Q: The target is PTS sugar transporter subunit IIB from Amedibacillus dolichus: MINILLVCSAGMSTSMLMRKMQNEASARGVEAHIWAVGGVNAREAVDAADVVLLGPQIRFQKSSIEDMAKGKPVAVIDMESYGCMNGAKVLDFAIELYNNVAH

The starting binder is a nanobody, numbered sequentially along its chain: EVQLVESGGGLVQTGDSLRLSCAASGSISSRALMAWFRQAPGKQRELVARVDGGGKAKYADFAKVRFTISRDTAKQTVYLQMSSLRPEDTAVYYCAVFQGWHIYWGQGTQVTVSS

In silico complex, binder last:
Amino acid sequence: MINILLVCSAGMSTSMLMRKMQNEASARGVEAHIWAVGGVNAREAVDAADVVLLGPQIRFQKSSIEDMAKGKPVAVIDMESYGCMNGAKVLDFAIELYNNVAH
Amino acid sequence: EVQLVESGGGLVQTGDSLRLSCAASGSISSRALMAWFRQAPGKQRELVARVDGGGKAKYADFAKVRFTISRDTAKQTVYLQMSSLRPEDTAVYYCAVFQGWHIYWGQGTQVTVSS
Repeated sequence: MINILLVCSAGMSTSMLMRKMQNEASARGVEAHIWAVGGVNAREAVDAADVVLLGPQIRFQKSSIEDMAKGKPVAVIDMESYGCMNGAKVLDFAIELYNNVAH
Repeated sequence: EVQLVESGGGLVQTGDSLRLSCAASGSISSRALMAWFRQAPGKQRELVARVDGGGKAKYADFAKVRFTISRDTAKQTVYLQMSSLRPEDTAVYYCAVFQGWHIYWGQGTQVTVSS
């Protein structure tokens, strides 16, 4: 199972993106768990995750979160995919990141 | 609302084993990530181990050899089998569940390892 953490502002847009990502994973038969935190106490969530995706609004925190991640992939979701809630494209991005690192 | 209750902590000697349990009340997804963290006095809370909904486990370096995490999805319960305990394992051990927008935490169970 790929454990994908979103670090974002809480809101309907992010919640809908998470739902679309989970629906796409289920439709493909990909085992994935998608969850989110709002930035506070991110360390514990990052420690538990396989892949960390950042909402565009918090891109300035990328270096800090990479330090917590200890080599796990951390990336910022592109503005277009986030704004359009393109769950399939964001899921593709997370899987690519996951596959590009040692497990 | 999800509530987590840890049990199994206590005072033991170096070399002993303990098994921690954590039962969730309320509804958790079978996909939810379950984990054990620990916090020693004056230190940050650190990941010990986590197990995903598919049963795949990952461990902190200090735990890889001596500790085993497992889960019973039907009982919504996660376990930590700790062996070859050392004084530096002394900490409060916390159960955690990651789903949606939440990290749910238990109250913690004290593990004390005497020399």

Where do they meet?

A: The site includes the target's strand residues Asn3, His33, Trp35, Ala36 and Val37. Helices contribute Ser15, Met18, Glu44, Ala45, Asp47 and Ala48, and loops add Met1 and Asp50. All structures and binding outcomes here come from computation, not measurement.

Q: What happens with the binder mutations Leu33 to Tyr and Gly53 to Met?

A: Predicted affinity falls sharply. Leu33, in CDR1, rests against the target's Asn3, Trp35 and Ala48, while Gly53, in CDR2, only grazes target Met1. The candidate has no reliable docked position. Tyrosine may crowd the site, but either mutation could be responsible.

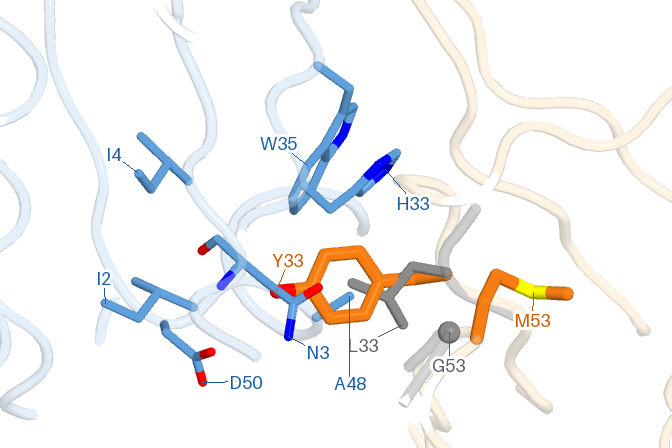
Leu33 to Tyr and Gly53 to Met, overlaid on the earlier pose near target Asn3, Trp35 and Ala48, with old side chains gray, new ones orange and target residues blue. Each close-up shows one of several predicted models, with close polar atoms joined by dashes; the discussion ignores those that don't recur across predictions.

Q: And Leu33 to Ser alone?

A: Predicted affinity drops steeply, and the binding arrangement becomes uncertain. Small, polar serine probably cannot replace leucine's hydrophobic cover over the target's Trp35 and Ala48.

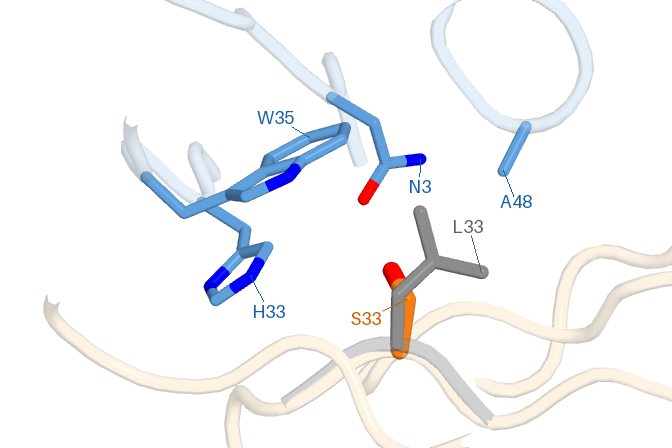
Leu33 to Ser, overlaid on the earlier pose beside target Asn3, Trp35 and Ala48.

Q: What about Phe98 to Ser, in CDR3?

A: The fall in predicted affinity is large. Phe98 nestles against the target's Trp35, Glu44, Ala45 and Ala48, and its backbone hydrogen-bonds to target His33. With serine, no dependable complex emerges, suggesting that the ring's broad nonpolar surface anchors the loop.

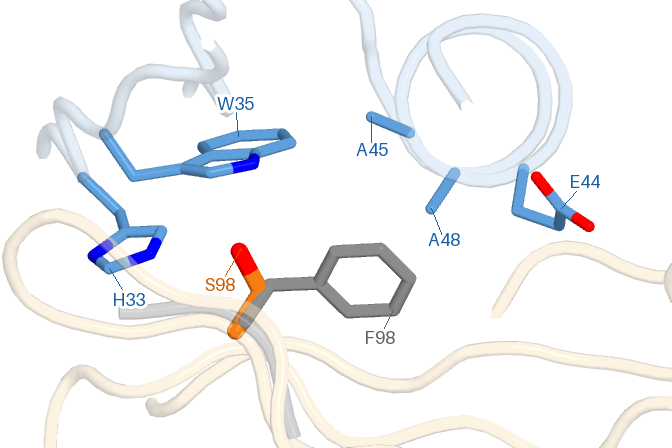
Phe98 to Ser, overlaid on the earlier pose among target Trp35, Glu44, Ala45 and Ala48.

Q: How does Gly53 to Tyr fare with Gly100 to Ser?

A: Predicted affinity falls. Tyr53 leans on target Met1, and Ser100 in CDR3 keeps glycine's backbone hydrogen bond with target Ala36. Elsewhere, the binder's Arg50 gains contact with Ala48, but its Arg31 leaves Gln22, its Asp52 loses a hydrogen bond to Asn3, and its Phe98 leaves Glu44. The added bulk may shift the fit.

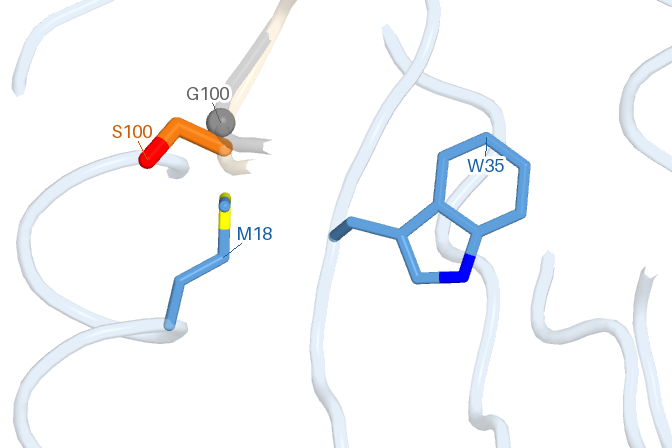
Gly100 to Ser, beside target Met18 and Trp35.

Q: What comes of Arg31 to Ile with Trp101 to Glu?

A: Predicted affinity rises, and this becomes the working design. In CDR1, Arg31 touches the target's Met1 and Gln22, whereas Ile31 sits against Met1 and His33, a plausible home for a compact hydrophobic side chain. In CDR3, Trp101 spreads across target Cys8 to Ala10, Thr14, Met18, Ala36 and Val37 and hydrogen-bonds to Ser15. Glu101 touches only Ser15 and Met18. That smaller footprint does not explain the gain, and neither mutation can be credited separately.

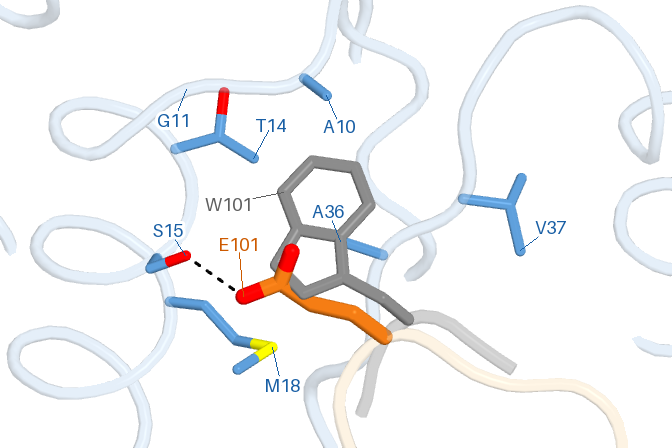
Trp101 to Glu, near target Ser15, Met18, Ala36 and Val37.

Q: On that design, what do Gly53 to Tyr and Gly54 to Ala do?

A: They lower predicted affinity. Both CDR2 glycines skim target Met1. Tyr53 presses against it, but Ala54 makes no lasting contact and binder Ile31 loses its hold on Met1. Tyrosine may compete with Ile31, or the loop may need glycine's flexibility.

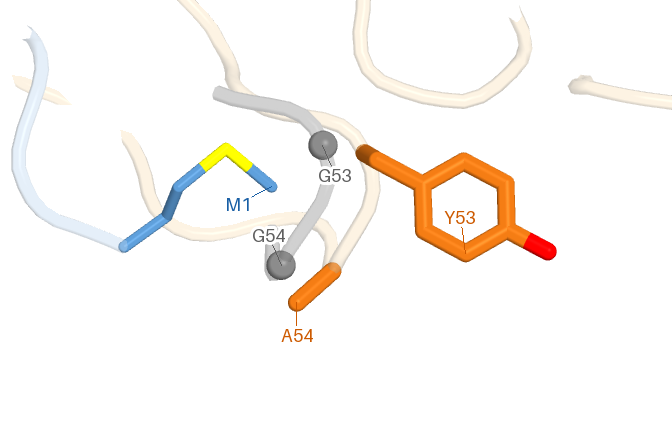
Gly53 to Tyr and Gly54 to Ala, beside target Met1.

Q: How about Leu33 to Gln with Arg50 to Gln?

A: Predicted affinity plunges, and the nanobody cannot be placed reliably. The binder's Arg50, in CDR2, forms a salt bridge with target Asp50 and a hydrogen bond to the backbone of target Ala48. Glutamine removes that charge and also makes position 33 polar, so both mutations may hurt.

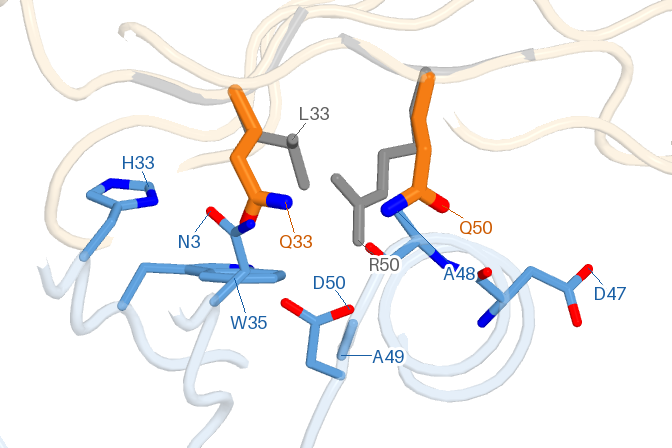
Leu33 to Gln and Arg50 to Gln, overlaid on the earlier pose near target Trp35, Ala48 and Asp50.

Q: And Leu33 to Thr with Ile103 to Ala?

A: Again predicted affinity falls a long way, with no trustworthy pose. Threonine offers less hydrophobic surface to target Trp35, and alanine shortens the CDR3 side chain that meets target Val37. Given the serine result, position 33 could account for the loss, leaving alanine's effect unknown.

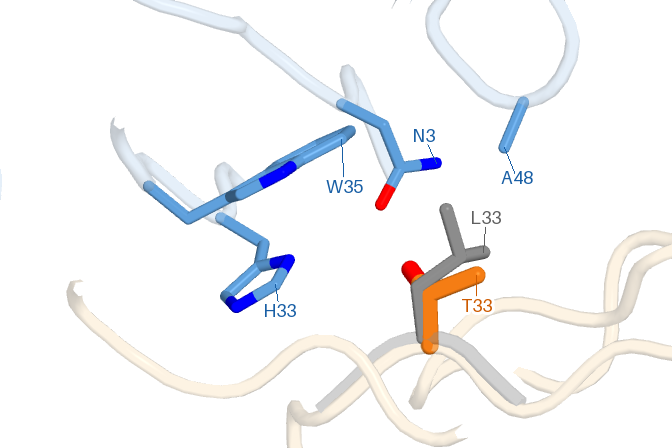
Leu33 to Thr, overlaid on the earlier pose beside target Asn3, Trp35 and Ala48.

Q: What follows from Asp52 to Lys with Gly100 to Ile?

A: A large drop in predicted affinity, and an unresolved binding position. Binder Asp52 touches target Met1 and hydrogen-bonds to Asn3, and lysine reverses its charge. Isoleucine adds a branched side chain where the binder's backbone pairs with target Ala36. Either could disrupt the fit.

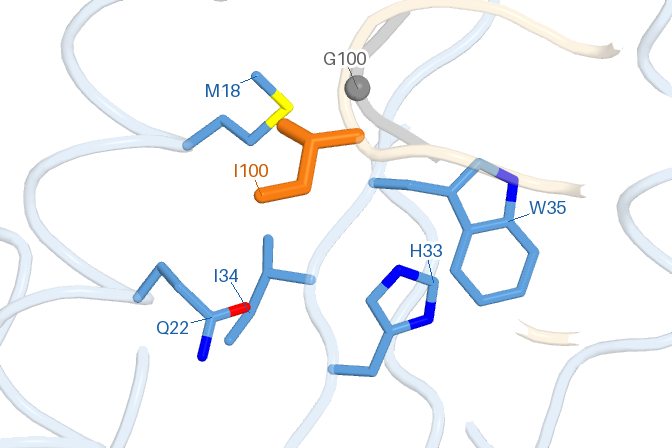
Gly100 to Ile, overlaid on the earlier pose near target Met18, Ile34 and Trp35.

Q: What does Gly54 to Ser do?

A: Predicted affinity holds about level, so the working design keeps glycine. Serine brushes target Met1, as glycine does, and also target Glu31. This edge position apparently tolerates a small polar group without benefiting.

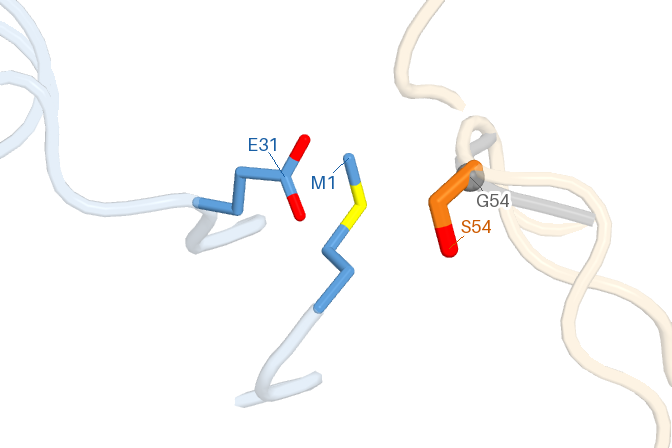
Gly54 to Ser, near target Met1 and Glu31.

Q: And Ile103 to Leu?

A: Predicted affinity falls. Isoleucine lies against target Val37, while leucine meets target Asn41 instead. The two are equal in size, so shape probably matters: leucine branches farther from the backbone and ends up beside a polar neighbour.

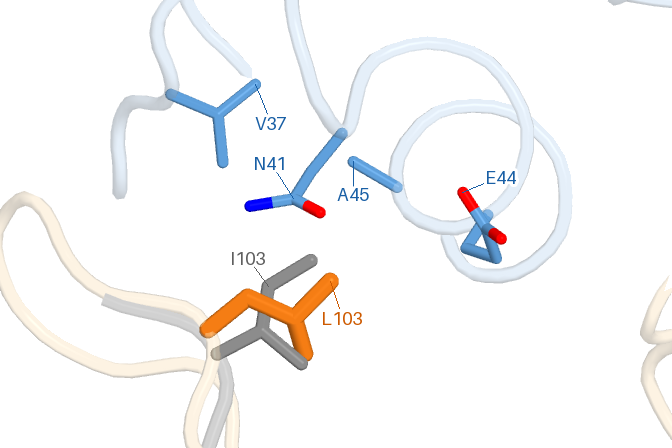
Ile103 to Leu, near target Val37 and Asn41.

Q: How does Leu33 to Val do with Phe98 to His?

A: Predicted affinity declines severely, and no convincing complex forms. Both original side chains touch the target's Trp35 and Ala48. Valine is shorter and histidine more polar, so the pair probably thins that shared hydrophobic patch.

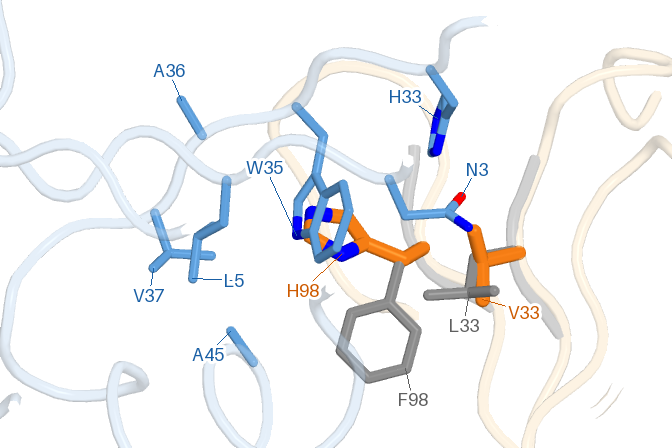
Leu33 to Val and Phe98 to His, overlaid on the earlier pose near target His33, Trp35 and Ala45.

Q: What about Leu33 to Ile with Phe98 to Arg?

A: Here too predicted affinity falls steeply, leaving the pose in doubt. Arginine brings a charge to the largely nonpolar spot by target Trp35 and Ala45. That seems the likelier problem, though isoleucine's different branching may contribute.

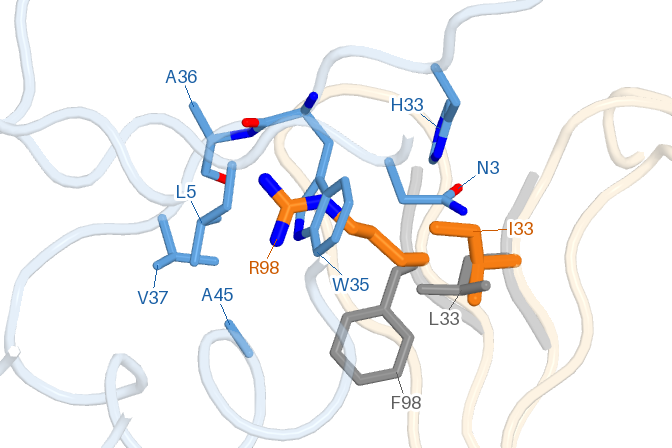
Leu33 to Ile and Phe98 to Arg, overlaid on the earlier pose near target His33, Trp35 and Ala45.

Q: And Arg50 to Met?

A: That single mutation brings a large fall in predicted affinity, with no dependable placement. Methionine is long, but can make neither arginine's salt bridge to target Asp50 nor its hydrogen bond to the Ala48 backbone. Those polar links appear central.

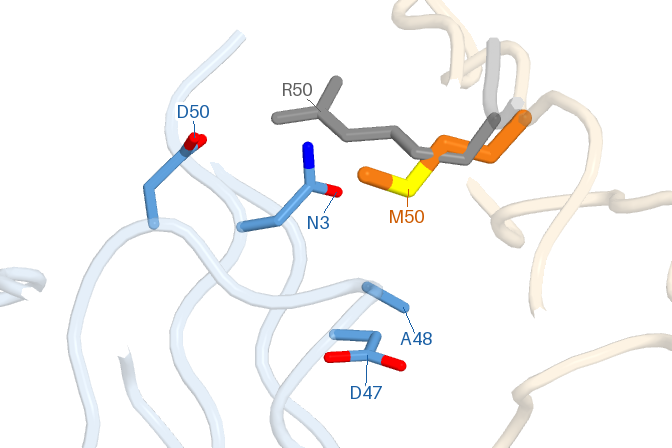
Arg50 to Met, near target Asp47, Ala48 and Asp50.

Q: What happens with Ile103 to Thr?

A: Predicted affinity rises, and the working design takes on Thr103 alongside Ile31 and Glu101. Threonine only grazes target Val37, so contacts alone do not explain the gain. Unlike leucine, it keeps isoleucine's branching next to the backbone, and its smaller, polar side chain may suit this edge of the site.

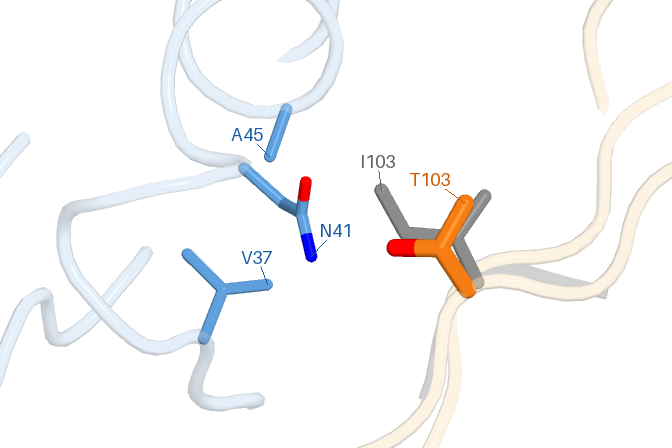
Ile103 to Thr, near target Val37, Asn41 and Ala45.

Q: How does Arg50 to Asn fare with Gly53 to Asn?

A: Predicted affinity falls heavily. Asn50 just reaches the target's Asn3 and Ala48, without arginine's salt bridge or hydrogen bond, and Asn53 has no stable contact. The binder's Ile31 gives up packing on Met1 and His33 but gains a backbone hydrogen bond to His33. Its Leu33 moves from Ala48 to His33, and its Lys58 bonds to the Met1 backbone. As the methionine result suggests, losing arginine probably drives this rearrangement.

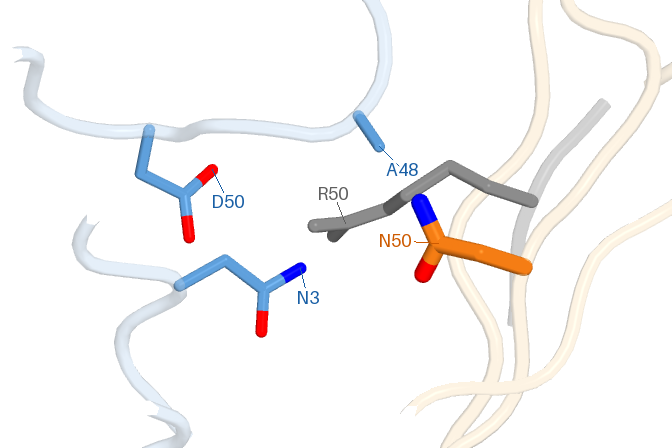
Arg50 to Asn, near target Asn3, Ala48 and Asp50.

Q: And Gly53 to Asp with Phe98 to Ile?

A: Predicted affinity drops sharply, and the docking is uncertain. Isoleucine is hydrophobic but lacks the flat ring that meets target Trp35, while aspartate adds a charge near target Met1. Their effects cannot be separated.

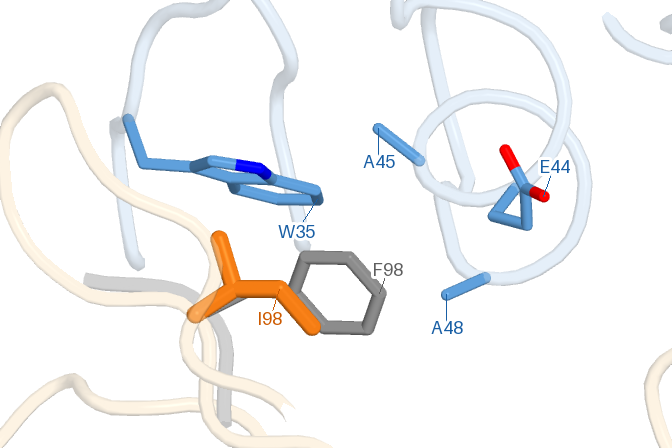
Phe98 to Ile, overlaid on the earlier pose among target Trp35, Glu44, Ala45 and Ala48.

Q: Which design is best overall?

A: The one with Arg31 to Ile, Trp101 to Glu and Ile103 to Thr. Its predicted affinity is far above the start's, and its interface is modelled with confidence, including a hydrogen bond from Glu101 to target Ser15. Its sequence is: EVQLVESGGGLVQTGDSLRLSCAASGSISSIALMAWFRQAPGKQRELVARVDGGGKAKYADFAKVRFTISRDTAKQTVYLQMSSLRPEDTAVYYCAVFQGEHTYWGQGTQVTVSS

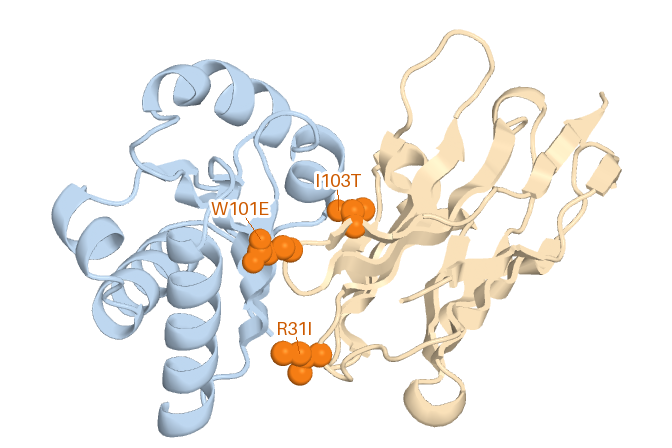
The whole final complex, with the target pale blue, the binder pale orange and the side chains that differ from the start as orange spheres.

Q: What does this target want from a binder?

A: The predictions favor a hydrophobic core of binder Leu33 and Phe98 over the target's Trp35 and Ala48, with Arg50 reaching target Asp50 and the Ala48 backbone. Around these, the best design keeps hydrogen bonds from Asp52 to target Asn3 and from the Gly100 backbone to target Ala36. Its Lys58 and framework Arg45 form salt bridges with target Asp50 and Glu44, respectively.

Predicted gains come at the edges, from Ile31 and Glu101 as a pair and from small, branched Thr103. The predictions argue against shrinking or adding polarity at binder positions 33 and 98, neutralizing position 50, or placing leucine at 103. Larger residues at 53 and 100 also fare poorly, though they appear only alongside other mutations.